Changing a nanobody against a Bro-N domain-containing protein

The target, from a Bro-N domain-containing protein: MNELQTFSNSEFGAIRTIMIEEAPWFVGKDVATALGYKDTADAISRHVDIEDKRLVKVGEIPTLKTGNFGAHIINESGLYSLILSSKLPNAKKFKR

The starting nanobody binder, numbered sequentially like the target: DVQLQESGGGLVQAGGSLRLSCAASGSLSSFFIVGWWRQAPGKEREFVARILLGRITSLADSVKGRFTISIDSAENTLALQMNRLKPEDTAVYYCFALGGGEYWGQGTQVTVSS

The predicted pose of the binder on its target:
């Protein structure tokens, strides 16, 4: 069973996290919002490689409430990509 | 702008222990990722340990069971407890923080003698 856990603090707000096969995946919208991206869907589309993101469809993960079109989750590499792109536009070479 | 400063490195015999500390000028809890990387002579910098969102720990396979990473909120420091050290652990160890920017310390030398 994939356990949903929300991590929050006053700096970045609330970020929903799901452990899949013992690896953390993060709700992409939550991360992009925390980083100050105005268009979170665009940020994920532009800055997260296809292998680092996944669309979770409605009901696919029962603990994750999605909209009608699902929600993108991103892995740890995708998290790095969003963070680096928000502040260091040419820093993609530092991601793993 | 955040400054990171490592301490606690030195020379230790194989099987021994060291505790590295990283002091930060800003709150460590405000970063998405904090951690430790190392670089041995002639090798690329490699991941050692990290804490995601202040809670989720990850360690490189080569150090699992020997190293422990933690945040000391009272001192606002990131710590790496290194036990059962091996000569292969010899490297410069760098404190790392990622949030609104990417920040690295200057590094501290750890040398493990056989």
């Amino acid at each position: 069973m994939n356990e949903l856990q929300t991590f929050s603090n006053s700096e970045f707000g609330a970020i929903r996290t799901i452990m899949i096969e013992e690896a953390p995946w993060f709700v992409g919208k939550d991360v992009a919002t925390a980083l100050g991206y105005k268009d979170t869907a665009d940020a994920i589309s532009r800055h997260v490689d296809i292998e680092d993101k996944r669309l979770v469809k409605v009901g696919e993960i029962p603990t994750l409430k999605t909209g009608n079109f699902g929600a993108h989750i991103i892995n740890e590499s995708g998290l790095y990509s969003l963070i680096l792109s928000s502040k260091l536009p040419n820093a993609k070479k530092f991601k793993r | 702008d955040v400054q990171l400063q490592e301490s606690g490195g030195g020379l230790v015999q194989a099987g021994g222990s060291l505790r590295l500390s990283c002091a930060a000028s800003g709150s460590l809890s405000s970063f998405f990722i904090v951690g430790w990387w190392r670089q041995a002579p002639g090798k690329e910098r490699e991941f050692v340990a990290r804490i995601l969102l202040g809670r989720i720990t990850s360690l490189a396979d080569s150090v699992k069971g020997r190293f422990t990473i933690s945040i000391d909120s009272a001192e606002n420091t990131l710590a790496l407890q290194m036990n059962r050290l091996k000569p292969e652990d010899t490297a410069v160890y760098y404190c790392f923080a990622l949030g609104g920017g990417e920040y690295w310390g200057q590094g501290t030398q750890v040398t493990v003698s056989s």

All structures and outcomes here are predictions from a model, unverified by measurement.

True or false: the Arg55Ala variant would outperform the starting design, the first reference, in binding the target.

Prediction: True, and it becomes the reference. In the binder's CDR2 loop, alanine touches target Phe7 just as arginine does, so the long, charged side chain seems unnecessary. The contacts alone don't explain the gain.

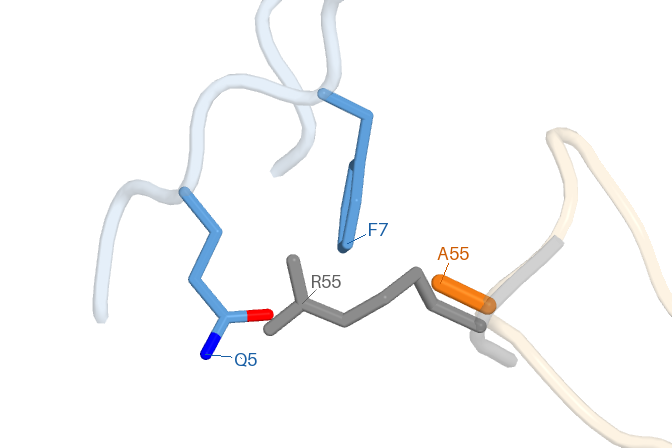
Arg55Ala beside target Gln5 and Phe7, with the old side chain gray, the new one orange and target residues blue. Here and below, any dashes link polar atoms that lie close in one sampled model; the text follows the consensus of the predictions, so the two can differ.

Does Arg50Gly/Gly100Arg reduce the binder's hold on the target?

Prediction: Yes, sharply, and the variant cannot be placed reliably. Arg50 in CDR2 makes a salt bridge to target Glu76 and a hydrogen bond to target Tyr80, which glycine's missing side chain rules out. The change in CDR3, where Gly100 has no steady contact, could also contribute.

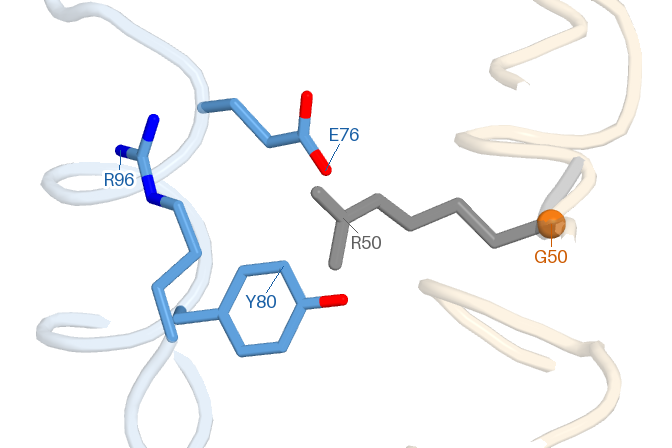
Arg50Gly laid onto the earlier pose, with target Glu76, Tyr80 and Arg96.

Would you expect Arg50Tyr/Leu98Tyr to help the binder engage the target?

Prediction: No, it should hinder engagement, and the binding position becomes uncertain. Tyrosine lacks Arg50's charge for pairing with target Glu76. In CDR3, a larger, more polar ring may also fit poorly where Leu98 meets target Tyr80, Ile83 and Leu84.

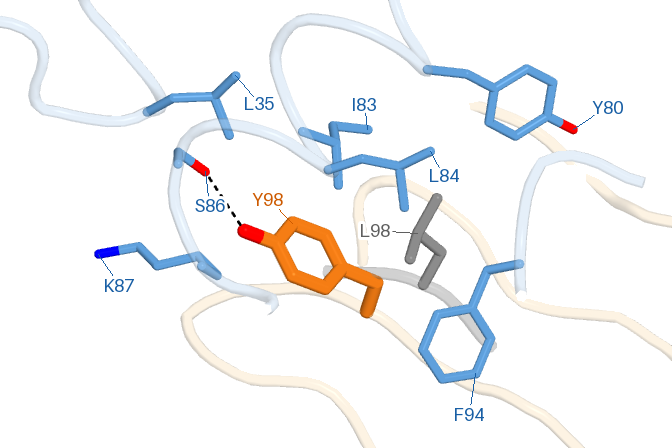
Leu98Tyr near target Tyr80, Ile83 and Leu84.

True or false: Ser29Asn/Ala55Met would outperform the reference.

Prediction: False, it would underperform. Binder residue 29 in CDR1 keeps its backbone hydrogen bond to target Asn9, Met55 still touches target Phe7, and binder Ser58 gains a hydrogen bond to target Glu76. These contacts don't explain the decline, though position 55 may prefer a small side chain.

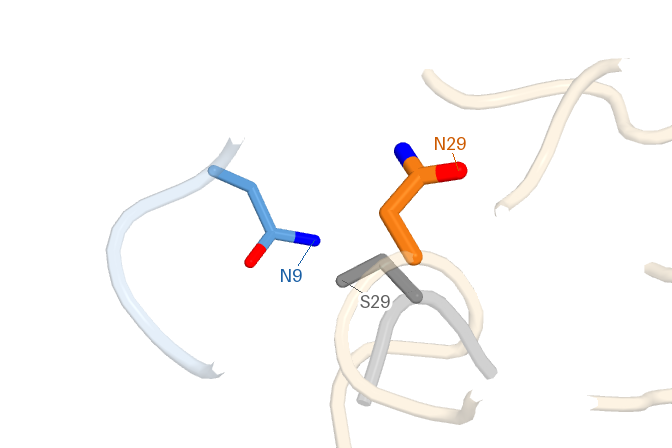
Ser29Asn beside target Asn9.

Does Gly99Ser loosen the binder's hold?

Prediction: No, the hold is about the same, so the reference stays. Glycine and serine both merely graze target Ile83 from CDR3, and the added hydroxyl finds no partner on the target.

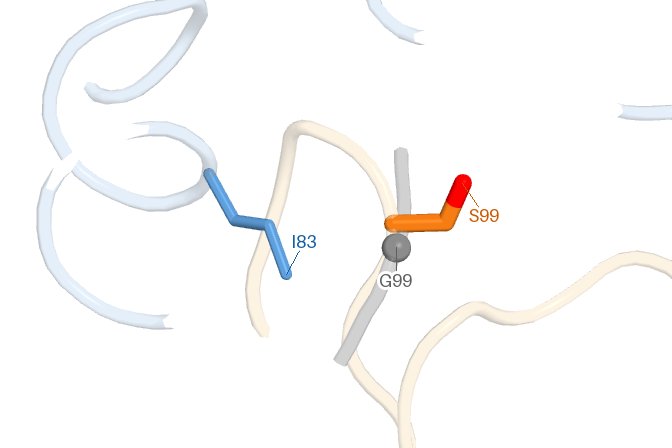
Gly99Ser near target Ile83.

Would you expect Ser29Leu/Phe32Asp to help engagement?

Prediction: No, engagement seems unaffected, although the binder shifts. In CDR1, Phe32 lies against target Phe12, Ile15, Ala34, Leu35 and Ile83. Aspartate keeps only Phe12 of these but forms a salt bridge to target Lys87.

The binder loses its hydrogen bonds to target Asn9 and Tyr80, while its Leu52 and Leu53 reach target Ile83. Gains and losses may cancel, and the variant is not kept.

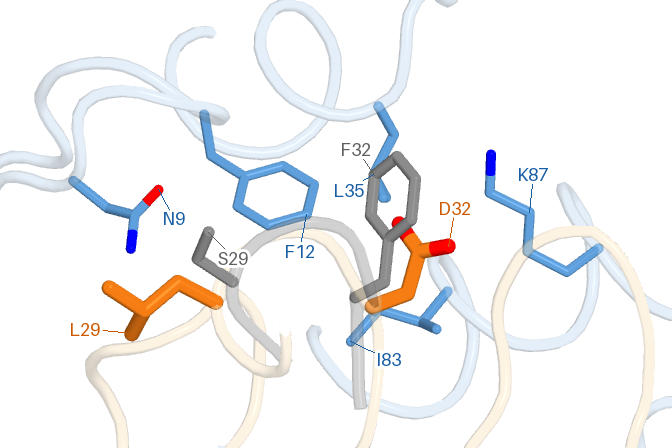
Phe32Asp and Ser29Leu near target Asn9, Phe12 and Lys87, with the old binder laid onto the new pose.

True or false: Ile33Thr/Ile56Asp would outperform the reference.

Prediction: False, it would do far worse, with no dependable placement. Ile33 in CDR1 rests against target Tyr80 and Ile83, and Ile56 in CDR2 against target Phe7, Thr17, Pro24 and Phe26. Both surfaces are largely nonpolar and probably ill suited to polar replacements, especially a charged one.

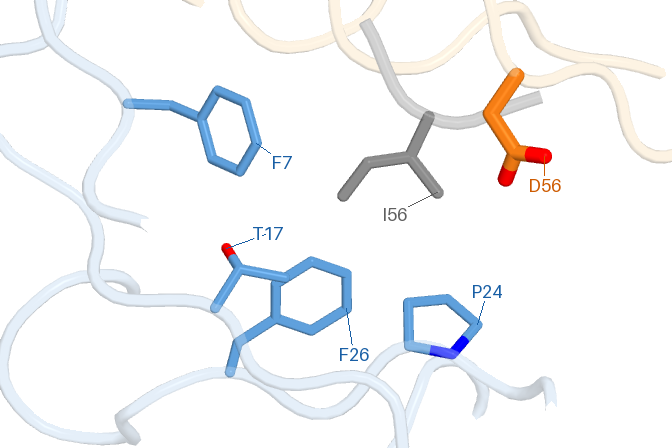
Ile56Asp with target Phe7, Thr17, Pro24 and Phe26.

Does Phe32Ile/Gly99Glu weaken the hold?

Prediction: Yes, greatly, and the model cannot say where the binder sits. Isoleucine may fill the hydrophobic pocket around target Phe12 and Leu35 poorly, without aspartate's option of a salt bridge. Glutamate also brings charge near target Ile83. Either could be responsible.

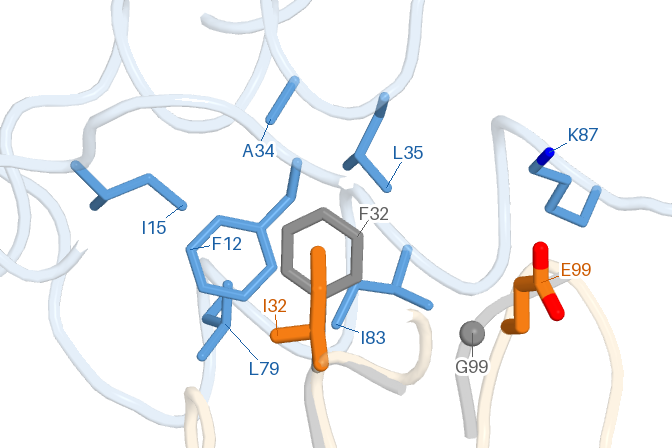
Phe32Ile and Gly99Glu near target Phe12, Leu35, Ile83 and Lys87.

Would you expect Gly101Phe to improve engagement?

Prediction: No, it seems unaffected, and the reference stands. The new CDR3 ring leans on target Leu88, which glycine only brushes, but this contact apparently adds little.

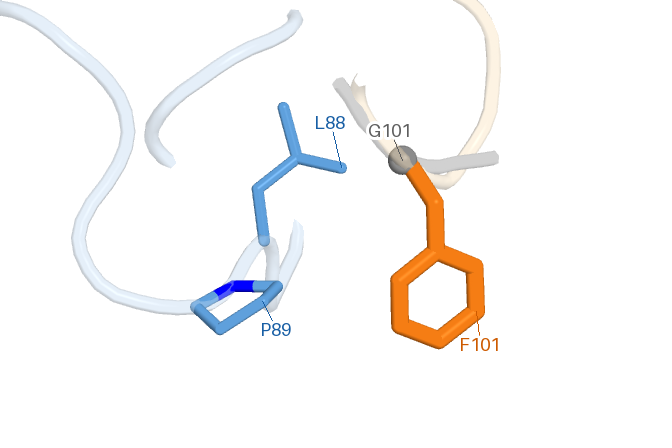
Gly101Phe beside target Leu88 and Pro89.

True or false: Ser29Lys/Glu102Lys would beat the reference.

Prediction: False, the two would roughly tie. Lys29 keeps the bond to target Asn9, which uses the binder's backbone. In CDR3, Lys102 meets target Phe94 more fully than glutamate does, but the reversed charge makes no salt bridge.

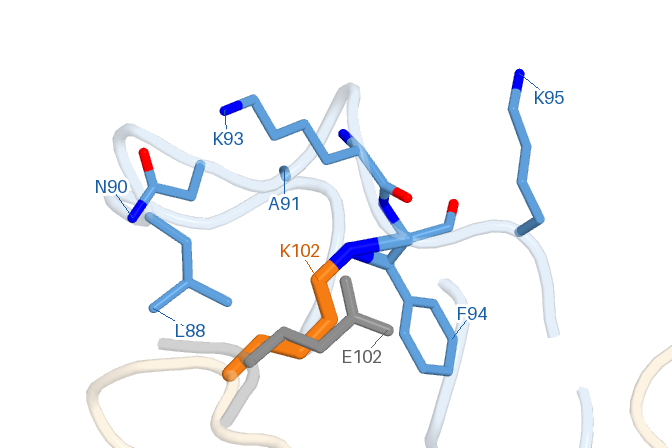
Glu102Lys near target Leu88 and Phe94.

Does Ser29Gln/Phe96Val reduce the hold?

Prediction: No, it is essentially unchanged, and the reference stays. Gln29 also preserves the backbone bond to target Asn9. In CDR3, Val96 loses phenylalanine's contact with target Phe94, and Leu98 slips off target Ile83, apparently at little cost.

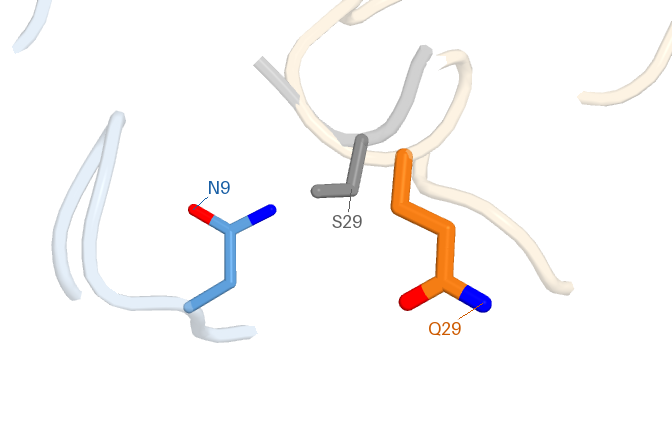
Ser29Gln beside target Asn9.

Would you expect Phe32Trp/Ser58Arg to help engagement?

Prediction: Yes, it should help, and both changes enter the reference. Tryptophan keeps phenylalanine's contacts and also reaches target Val31 and Leu79, plausibly filling the pocket better. In CDR2, Arg58 replaces a serine that skims target Glu76 and sits near the like-charged target Arg96. Binder Arg50 loses its hydrogen bond to target Tyr80. The contacts point toward tryptophan, but neither change is tried alone.

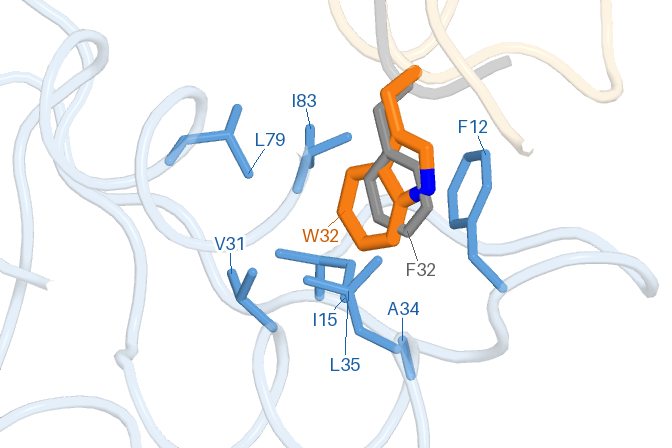
Phe32Trp among target Phe12, Ile15, Val31, Ala34, Leu35, Leu79 and Ile83.

True or false: Phe96Asp/Gly101Asp would outperform the reference.

Prediction: True, and both changes are kept. Neither CDR3 aspartate touches the target steadily, and the contact with target Phe94 goes. However, binder Arg50 regains its hydrogen bond to target Tyr80, and binder Ile33 meets target Ile83, so the benefit may be indirect.

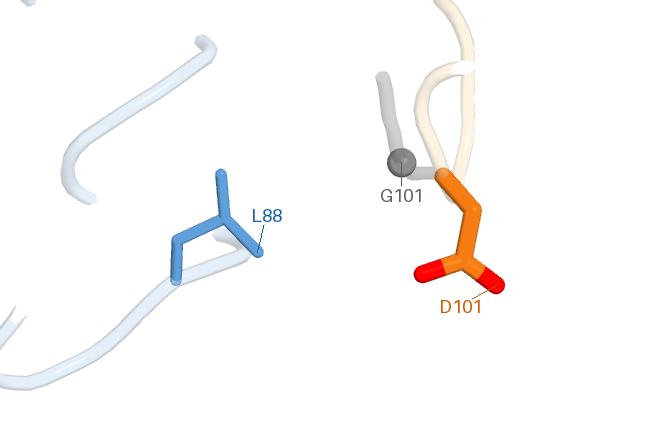
Gly101Asp near target Leu88.

Does Arg50Lys/Leu53Ala loosen the hold?

Prediction: Yes, the hold is reduced. Lysine keeps the bonds to target Glu76 and Tyr80, though it no longer lies against that ring. In CDR2, alanine gives up Leu53's fit against target Phe7, Phe12, Ile15 and Phe26. That lost hydrophobic contact is the likelier cause.

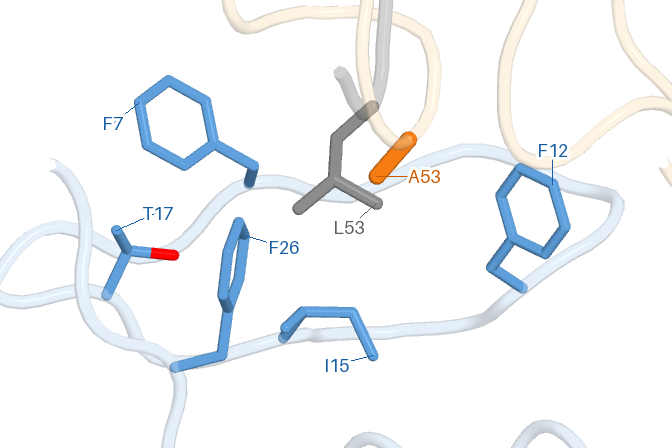
Leu53Ala with target Phe7, Phe12, Ile15 and Phe26.

Would you expect Trp32Val/Leu53Phe to aid engagement?

Prediction: No, it should hinder it severely. Valine loses target Ile15, Val31, Ala34 and Leu35. Binder Phe53 reaches target Val31 and Leu79 but leaves target Phe7. A larger neighbor apparently cannot replace tryptophan in the pocket, and may itself fit badly.

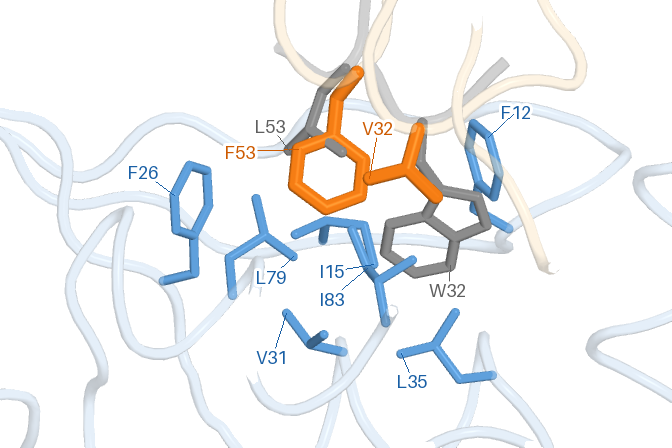
Trp32Val and Leu53Phe near target Phe12, Ile15, Val31 and Leu79.

True or false: Arg50Ser would outperform the reference.

Prediction: False, it would fall far behind. Short, neutral serine loses both the salt bridge to target Glu76 and the hydrogen bond to target Tyr80. A hydrogen bond that binder Arg58 now makes to the backbone of target Glu22 also disappears. This lone change suggests that position 50 needs reach and positive charge.

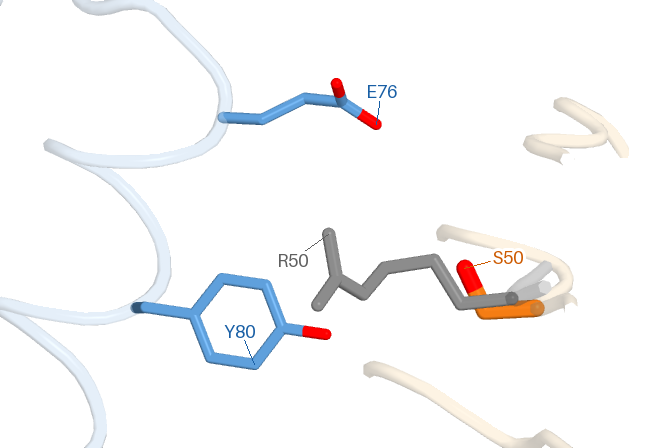
Arg50Ser with target Glu76 and Tyr80.

Does Gly54Ser/Gly100Arg reduce the hold?

Prediction: No, the hold becomes firmer, and this variant becomes the reference. Like glycine, Ser54 in CDR2 has no steady target contact, and Arg100 only brushes target Lys87 and Lys93, so the contacts don't explain the gain. The result does suggest that the earlier Arg50Gly/Gly100Arg setback comes from losing Arg50.

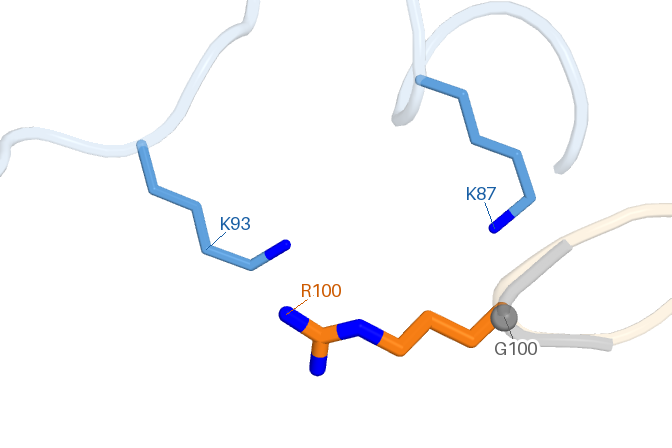
Gly100Arg near target Lys87 and Lys93.

Would you expect Arg58Tyr to help engagement?

Prediction: No, it should hinder it greatly. In the reference, Arg58 bonds to the backbone of target Glu22 and forms a salt bridge with target Glu76. Tyrosine still touches target Pro24 and Glu76 but makes neither bond, so bulk seems no substitute for arginine's chemistry. Binder Ile33 and Leu98 also lose target Ile83 and Leu84, respectively.

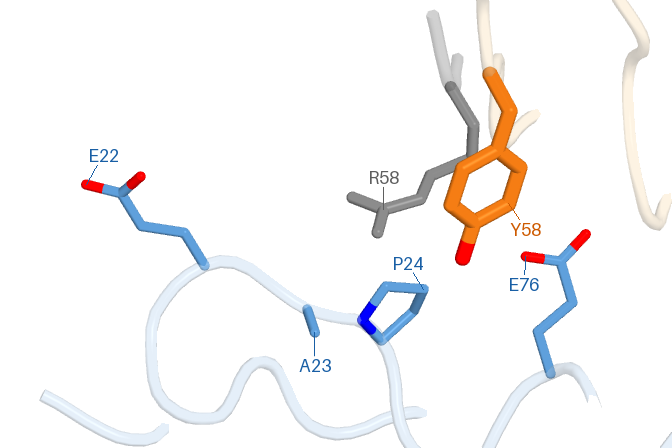
Arg58Tyr with target Glu22, Pro24 and Glu76.

True or false: Ser30Arg would outperform the reference.

Prediction: False, they would roughly tie, so serine stays. Both touch target Glu11 from CDR1, and arginine adds a salt bridge. Its benefit may be offset by the cost of shedding water and immobilizing a flexible side chain.

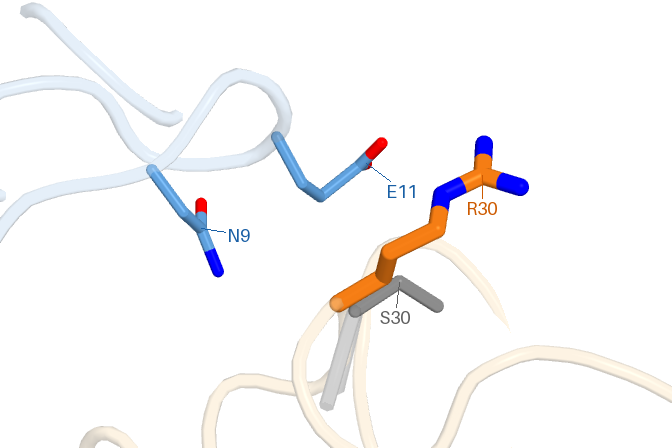
Ser30Arg beside target Asn9 and Glu11.

The best design carries Phe32Trp/Gly54Ser/Arg55Ala/Ser58Arg/Phe96Asp/Gly100Arg/Gly101Asp. It is predicted to bind far better than the starting design, with a confidently modelled interface.

Its sequence: DVQLQESGGGLVQAGGSLRLSCAASGSLSSFWIVGWWRQAPGKEREFVARILLSAITRLADSVKGRFTISIDSAENTLALQMNRLKPEDTAVYYCDALGRDEYWGQGTQVTVSS

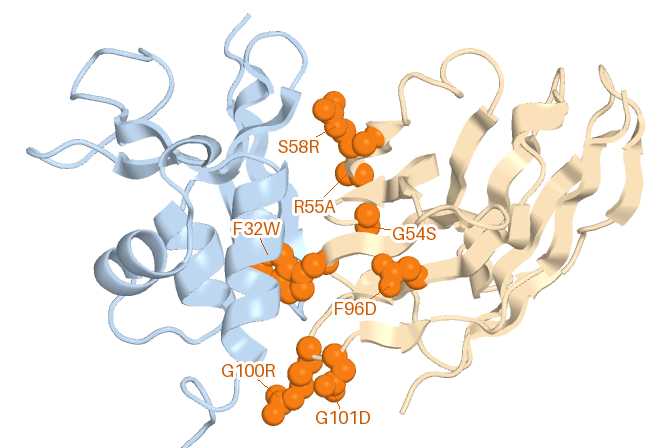
The final complex, with the target pale blue, the binder pale orange and side chains that differ from the start as orange spheres.

What does this target want from a binder? The predictions favor a hydrophobic core, with tryptophan at binder position 32 in the pocket lined by target Phe12, Ile15, Val31, Leu35 and Leu79. Around it, binder Leu53 and Ile56 cover target Phe7 and Phe26, while binder Ile33 and Leu98 cover target Tyr80 and Ile83. Support for these choices comes from paired changes.

Single changes argue more directly for arginines at binder positions 50 and 58, both paired with target Glu76, and for alanine over arginine at 55. Binder position 29 accepts several side chains, and added contacts at 30 or 101 bring no clear predicted gain. The predictions favor avoiding neutral replacements for Arg50 and Arg58 and, more tentatively, smaller branched residues at 32, alanine at 53 and polar residues at 33 and 56.